# Minibinder design against an Mrr domain protein

The starting design is a 91-residue minibinder modelled against a restriction endonuclease type IV Mrr domain-containing protein.

Target sequence: MLPEDKMPEAEVTLRLAISLIESDHVVGDIQAAIDGAQVKTGSTIHFPIVEFLNAHGWESTEQREQWQAKYSNKKYSASIIIHSSSGEGDLVADLKSGQRLRVESKKGPLKRSKSSQEYPLIREAIGQLITVEHAEESDVLAVAVPKSEKFDALAEQWRIRPLMKSTGLHIITVGRDNSISGLSDVGI

Starting binder: MSKKEKKIKRRERAVLRKAEAYALERLGDFDASKYDAIMGAWIDDDSTEYYVTYTRPGKDTIEVVVIVKNDYDDDDGNLKNVTVKMTVKKN

The two are predicted to dock like this:
């Protein structure tokens, strides 16, 4: 069961992937890099990844019970390929515009918290994004965080900061209704 | 097993022990061995929330949340002075 007031990082990544495919914004398959520690450590389940995908109509194309797999949905031609390799971004997709989207995701609260965790989470995602090993000049670079009152407000404030504008970095907010905001300038 | 893995397993056992004891205290007749138990966690800056979910066919779901400060020194497997809460969700 997922917490009502928090969105884990893998959920952010996968809801974005689902939204992009279901809204017909991608060509080919989406690559999702999910660290095993985001899924399970010891006996503790941090994110029930297979159950989450199945509940959204996405099923593994593999016959083995492993969560790193290619997932498909009969309604859509694109698949979600889940792996644990680093260096390319937490989500990589080819957009119908011809550009490649590279996303760094962060978990976060859905309700306002006393600690203002949203600030350092977005800063960390931006830092990770600007240090990716591989990016083309034409790539669309984005950070993704949960949609919330605070995260959306920060995204609006930071999107217009001078270096965010000059680098073209995007801030995406992802809702539990699979809504996304922050990619309108690339037609999404 | 690495030192990090041993510490993780020790904390998990302590959380499960605490959750079981709390559910028994609140319900009076709880027997964890009759349930499937799944543990999840959420790590915040200062604390970690552990979610222990007990399920059993034909019975209500019991969720116990054990909140442990990240700097908690846990060397005996008994979590003392931690916040625990429980929800019973109708099947």
């Amino acid at each position: 069961m997922l917490p009502e007031d928090k969105m884990p990082e893998a959920e952010v990544t996968l809801r974005l992937a689902i939204s992009l495919i279901e809204s017909d914004h991608v060509v080919g398959d989406i690559q999702a890099a999910i660290d095993g520690a985001q899924v399970k450590t010891g006996s503790t389940i941090h994110f029930p990844i297979v159950e989450f995908l199945n509940a959204h109509g996405w099923e593994s194309t593999e016959q083995r019970e492993q969560w790193q797999a290619k997932y498909s949905n009969k309604k859509y031609s694109a698949s979600i390929i889940i792996h644990s390799s680093s260096g390319e971004g937490d989500l990589v997709a080819d957009l119908k515009s011809g550009q490649r989207l590279r996303v760094e995701s962060k978990k976060g609260p859905l309700k306002r918290s006393k600690s203002s965790q949203e600030y350092p989470l977005i800063r960390e995602a931006i830092g990770q994004l600007i240090t990716v090993e591989h990016a083309e000049e034409s790539d669309v670079l984005a950070v993704a965080v949960p949609k919330s009152e605070k995260f959306d407000a920060l995204a609006e404030q930071w999107r217009i900061r001078p270096l965010m504008k000059s680098t073209g970095l995007h801030i995406i907010t992802v809702g539990r209704d699979n809504s996304i905001s922050g990619l309108s300038d690339v037609g999404i | 097993m690495s030192k990090k893995e041993k510490k993780i397993k020790r904390r998990e056992r302590a959380v499960l022990r605490k959750a079981e004891a709390y559910a028994l205290e609140r319900l009076g007749d709880f027997d964890a061995s009759k349930y499937d138990a799944i543990m999840g966690a959420w790590i915040d800056d200062d604390s970690t929330e552990y979610y222990v979910t007990y399920t059993r066919p034909g019975k209500d779901t019991i969720e116990v949340v054990v909140i442990v400060k990240n700097d908690y020194d846990d060397d005996d497997g008994n979590l003392k002075n931690v916040t625990v809460k429980m929800t019973v969700k109708k099947n």

Nothing here is measured in a lab: the structures are predicted, and each outcome is judged by the prediction model's interface score.

The binder lies against target loops. On its first strand, M39, A41 and I43 make hydrogen bonds involving backbone atoms with target I45, H46 and K107 respectively, while W42 rests against target K6, M7, P8, K107 and G108. From the first helix, E12 hydrogen-bonds to target S43 and T44. Binder D44 and E49 form salt bridges with target K6, and binder Y51 lies against target P3.

Each step makes one or two substitutions in the parent, the best design so far.

## 1. E12D

E12D, in the binder's first helix, is inferior by the score. The parent's glutamate hydrogen-bonds to the backbone of target S43 and T44, whereas the variant cannot be placed reliably on the target. Aspartate keeps the charge but is one carbon shorter, so it may fall short of that loop.

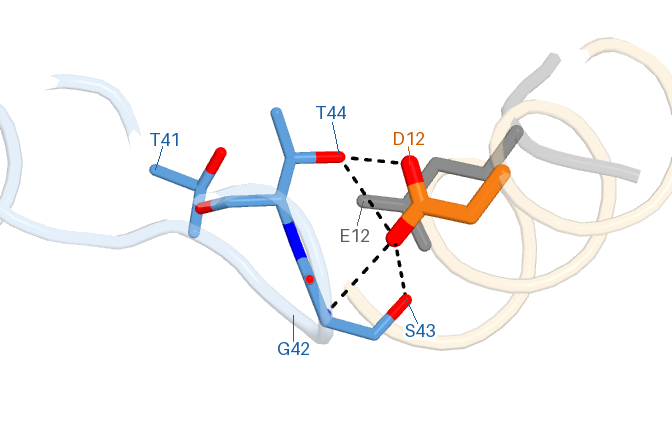
E12D beside target T41, G42, S43 and T44, with the old side chain gray, the new one orange and target residues blue. Each close-up shows one of several predicted models, with close polar atoms joined by dashes; the text goes by what most predictions agree on, which may be fewer bonds.

## 2. M39A and W42Y

By the score, pairing M39A with W42Y on the first strand is inferior, and the binder's placement becomes uncertain. In the parent, M39 pairs its backbone with target I45, and W42 covers the patch around target P8 and K107. Alanine can make the same backbone bonds but offers little surface and favors strands less. Tyrosine also shrinks the ring, so neither substitution can be blamed alone.

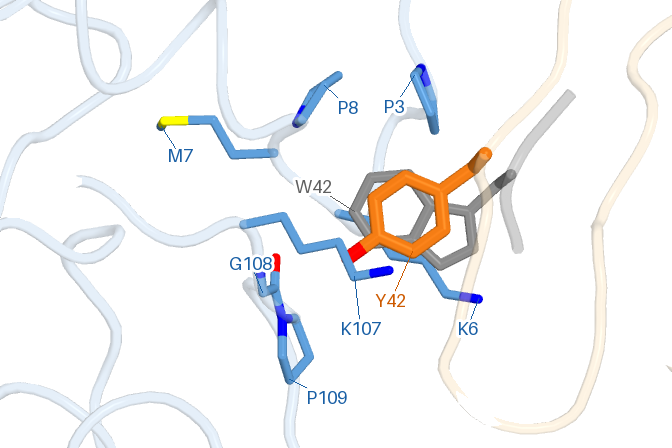
W42Y with target P3, K6, M7, P8 and K107 to P109.

## 3. E12R

E12R also proves inferior by the score, with no dependable docking arrangement. Arginine is long, but it donates hydrogen bonds where glutamate accepts them. Together with E12D, this suggests that the backbone of target S43 and T44 needs an acceptor held at the right distance.

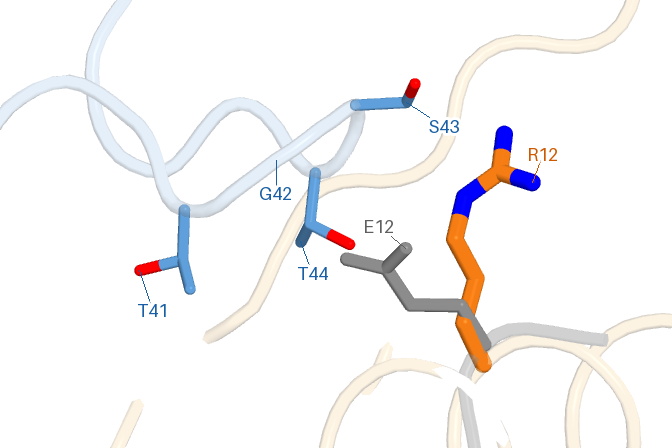
E12R next to target T41, G42, S43 and T44.

## 4. I43P

The score rates I43P inferior, and the model no longer settles on a complex. This first-strand residue makes a backbone hydrogen bond with target K107 in the parent. Proline has no amide hydrogen and restricts the backbone, which could break that bond or distort the strand.

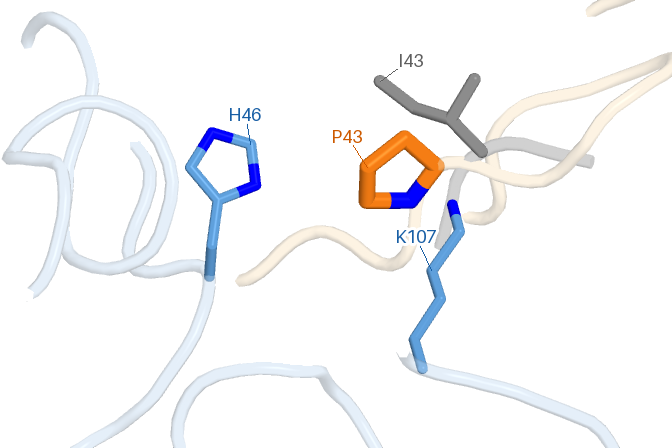
I43P near target H46 and K107.

## 5. A41V and E49N

A41V and E49N together are inferior by the score and leave the binding mode unresolved. Binder A41 hydrogen-bonds to target H46 in the parent, and E49, on the second strand, forms a salt bridge with target K6. Valine may crowd the first contact, while neutral asparagine gives up the charge pairing of the second. Either could account for the drop.

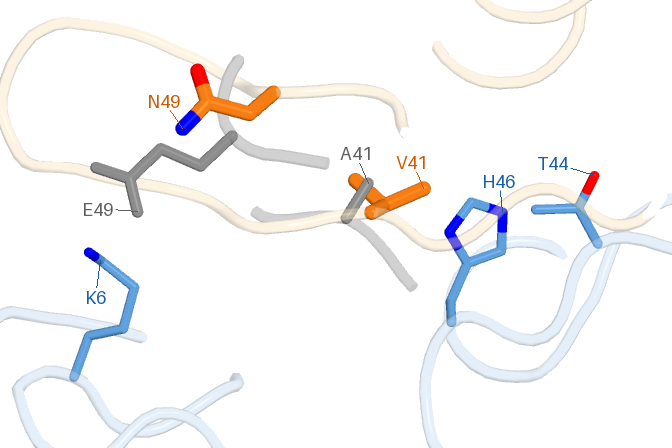
A41V and E49N with target K6, T44 and H46.

## 6. W42Q

W42Q yields a design that is inferior by the score and has no trustworthy position on the target. Tryptophan spreads a broad ring across target K6, M7, P8, K107 and G108. Flexible, polar glutamine probably cannot replace that flat surface against the proline and the lysines' hydrocarbon stems.

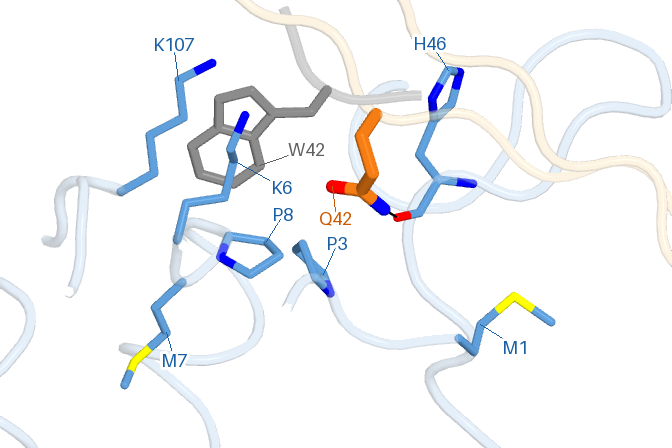
W42Q among target M1, P3, K6, M7, P8, H46 and K107.

## 7. E63I

E63I, on the third strand, is superior by the score and becomes the parent. The glutamate only grazes target M1, and isoleucine makes no lasting target contact, although a salt bridge appears between binder K89 and target E4. The benefit may be indirect: isoleucine suits a strand, and removing a negative charge could ease the approach to the target's acidic E4.

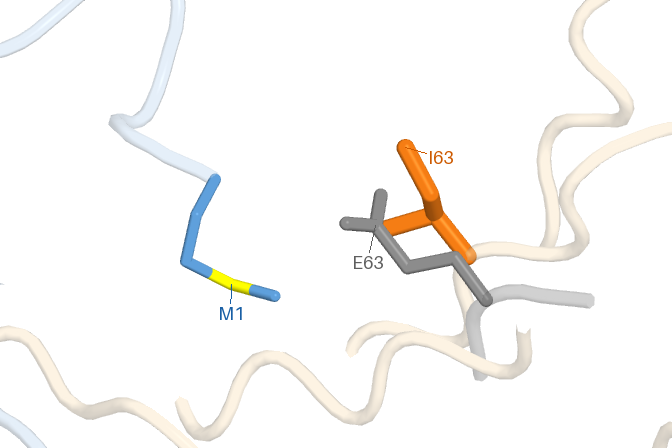
E63I near target M1.

## 8. I43V

Trimming the first strand with I43V is superior by the score, and the substitution is kept. The backbone hydrogen bond to target K107 survives, while the parent's side-chain contact with target H46 disappears. That loss does not explain the gain. Alongside I43P, it suggests that backbone geometry matters more here than bulk.

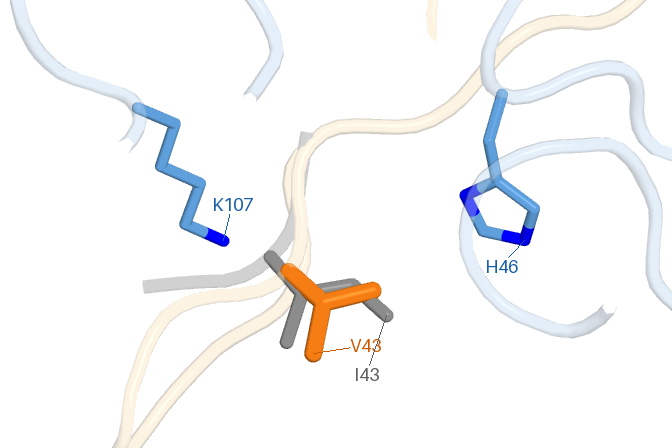
I43V beside target H46 and K107.

## 9. K9R and Y51I

The combination of K9R and Y51I is far inferior by the score, and no convincing complex emerges. In the parent, K9 on the first helix hydrogen-bonds to target S43, while Y51 on the second strand rests on target P3 and hydrogen-bonds to target K6. Arginine changes the donor's size and shape, and isoleucine removes both ring and hydroxyl. Their effects cannot be separated.

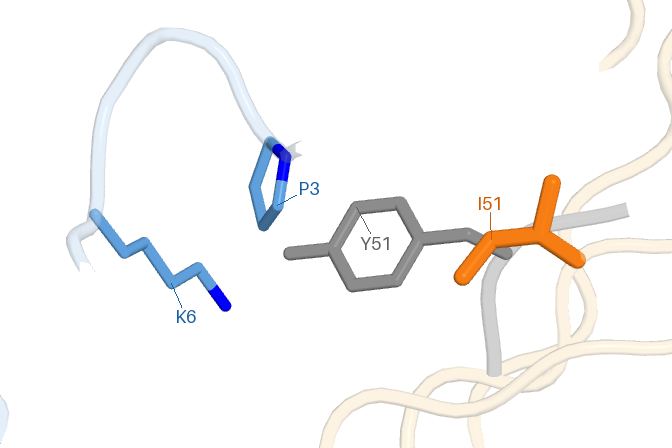
Y51I with target P3 and K6.

## 10. M39I and W42Y

M39I with W42Y is superior by the score, and both carry forward. Like methionine, binder I39 lies against target T44 and pairs its backbone with target I45, and its branched side chain may steady the strand. Binder Y42 retains target K6, P8 and K107, trades M7 for P3, and hydrogen-bonds to the backbone of G108.

The contrast with step 2 casts suspicion on M39A there, although the parent has changed since. Neither substitution here earns the credit alone.

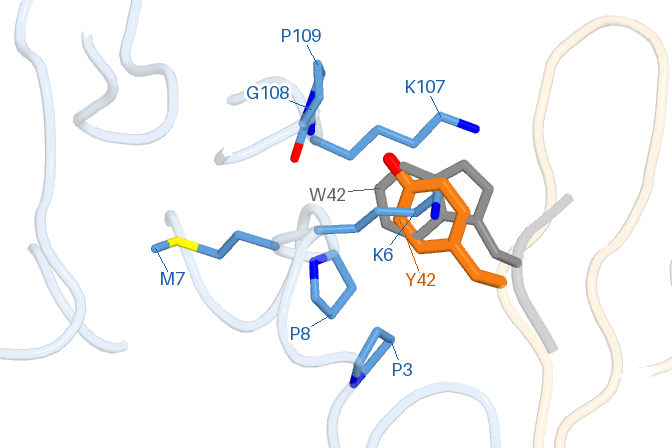
W42Y against target P3, K6, M7, P8 and K107 to P109.

## 11. Y42W and Y51F

Restoring tryptophan through Y42W, together with Y51F, is inferior by the score. Binder W42 regains target M7 but loses P3 and the hydrogen bond to G108. Binder F51, lacking the hydroxyl, also fails to hold its contact with target P3. Both residues thus release the same proline, a plausible shared cause.

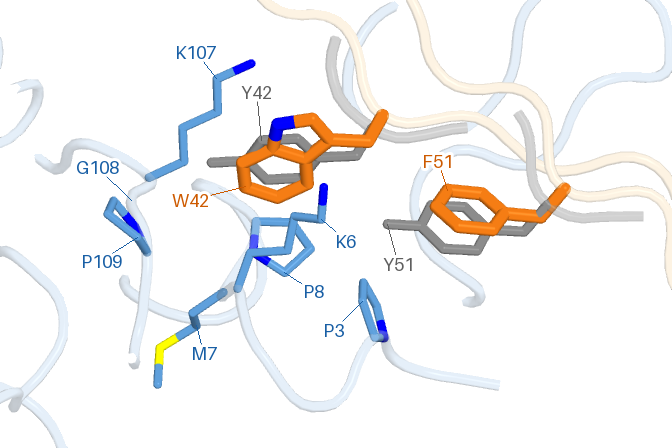
Y42W and Y51F with target P3, K6, M7, P8 and K107 to P109.

## 12. A41E

A41E comes out far inferior by the score, and the model cannot dock it with confidence. In this parent, binder A41 pairs its backbone with target I45. A longer, charged side chain probably has little room where the two chains run so close.

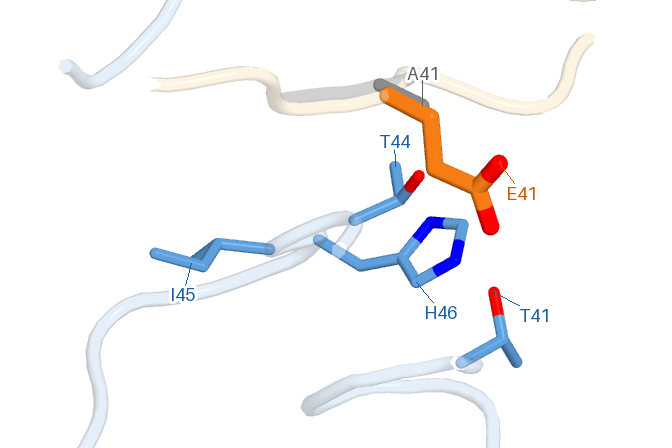
A41E, laid onto the parent's pose, beside target T41, T44, I45 and H46.

## 13. E49D

E49D is about level with the parent by the score and is not adopted. Either acid on the second strand forms the salt bridge with target K6. A flexible lysine can presumably follow a shorter partner, as the backbone facing binder position 12 may not.

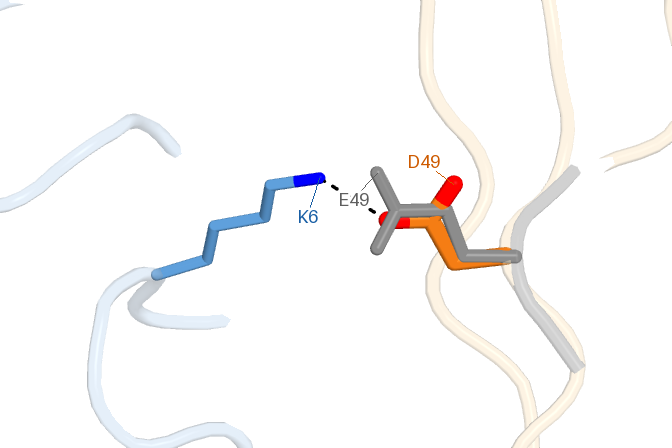
E49D and target K6.

## 14. G40S and V65T

The score places G40S with V65T as superior, making this the new parent. On the first strand, glycine only brushes target T44 and I45, whereas serine sits against I45. Position 65, on the third strand, has no persistent target contact as valine or threonine.

Elsewhere, binder I39 gains contact with target S43, binder Y50 meets target T44, and binder D45 forms a salt bridge with target K107. Replacing flexible glycine may settle the strand, but a contribution from V65T cannot be excluded.

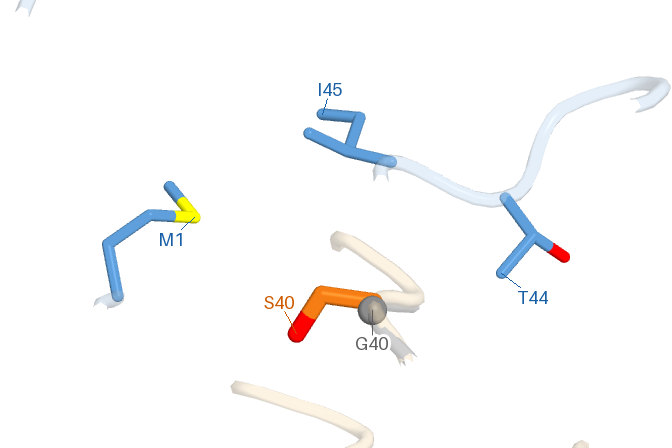
G40S near target M1, T44 and I45.

## 15. I38L and Y42I

I38L and Y42I, both on the first strand, are together far inferior by the score. Binder residue 38 shifts from target M1 to I45. Binder I42 keeps only target P3, giving up K6, P8, K107 and the G108 hydrogen bond.

The salt bridge from binder D45 to target K107 also goes. New bonds from binder A41 to target H46 and from binder D44 to target K6 evidently do not compensate. Losing the ring is a likely cause, though it is not isolated here.

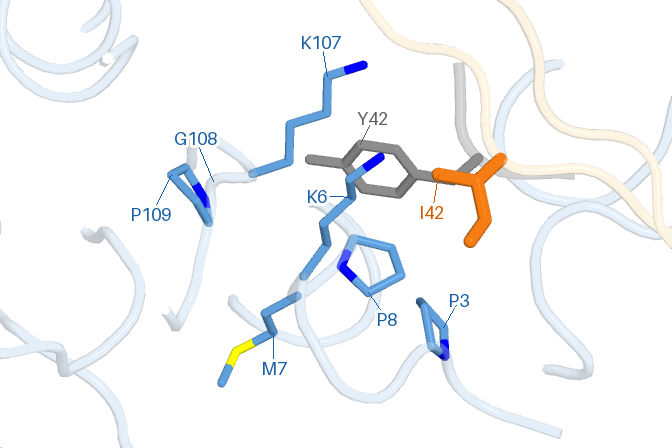
Y42I with target P3, K6, M7, P8 and K107 to P109.

## 16. I8M and A41S

With I8M and A41S, the design is far inferior by the score. On the first helix, methionine keeps isoleucine's contact with target T41 and adds G42. Binder S41 keeps the backbone pairing with target I45 and adds a hydrogen bond to H46. These added contacts do not explain the decline, and either substitution could be responsible.

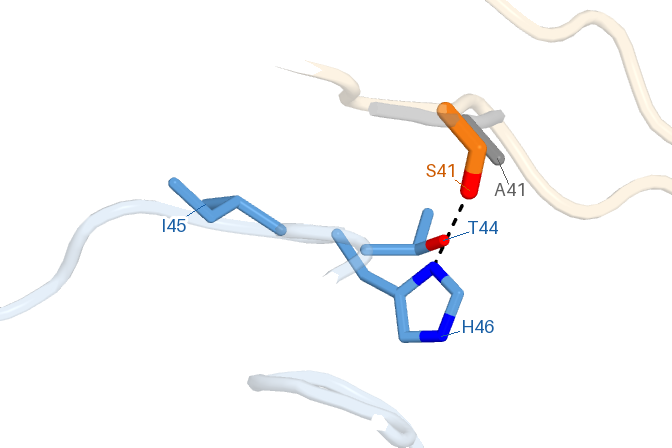
A41S beside target T44, I45 and H46.

## 17. Y42L

Y42L alone is far inferior by the score. Leucine reaches only target P3, losing tyrosine's contacts with K6, P8, K107 and G108. Binder D45 also parts from target K107, and binder Y50 from target T44. Hydrophobicity alone seems insufficient: an aromatic ring appears to span this patch and help seat the rest of the binder.

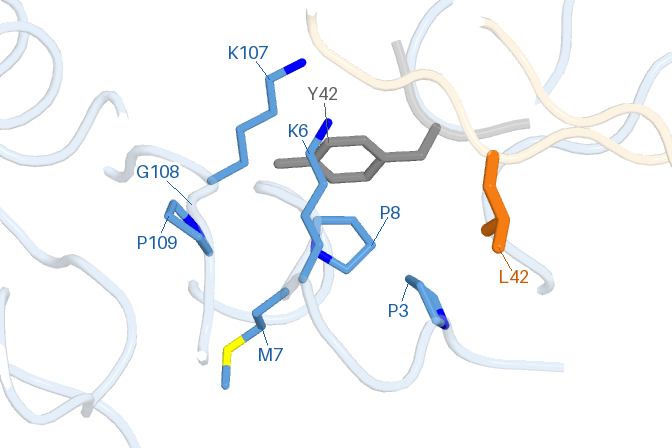
Y42L among target P3, K6, M7, P8 and K107 to P109.

## The best design

The best design comes from step 14 and carries M39I, G40S, W42Y, I43V, E63I and V65T. It is far superior to the start by the score, with a confidently predicted interface.

Final binder: MSKKEKKIKRRERAVLRKAEAYALERLGDFDASKYDAIISAYVDDDSTEYYVTYTRPGKDTIIVTVIVKNDYDDDDGNLKNVTVKMTVKKN

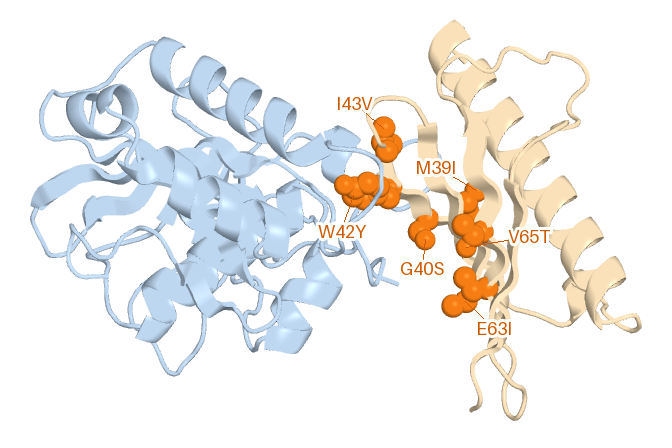
The final complex, with the target pale blue, the binder pale orange and side chains that differ from the start as orange spheres.

## What the target wants

The predictions favor a binder strand, residues 38 to 43, laid along the target's loops with backbone hydrogen bonds to target I45 and K107. Branched I39 and V43 suit this strand, alongside small S40 and A41. Every design replacing alanine at 41 is inferior, although only glutamate is tested alone.

Binder position 42 favors an aromatic ring. Tyrosine, in the best design, covers target P3, K6, P8 and K107 and hydrogen-bonds to G108. Position 12 favors glutamate, reaching the backbone of target S43 and T44.

Around these anchors, the modelled interface uses acids at binder 45 and 49 for target K107 and K6, with either acid serving at 49. Binder Y50 and Y51 rest on target T44 and P3, and binder I8 and I38 on target T41 and M1, though none of these four is tested alone.

The predictions argue against aspartate or arginine at binder position 12, glutamate at 41, glutamine or aliphatic residues at 42, and proline at 43. They also caution against assuming that more contacts make a better design.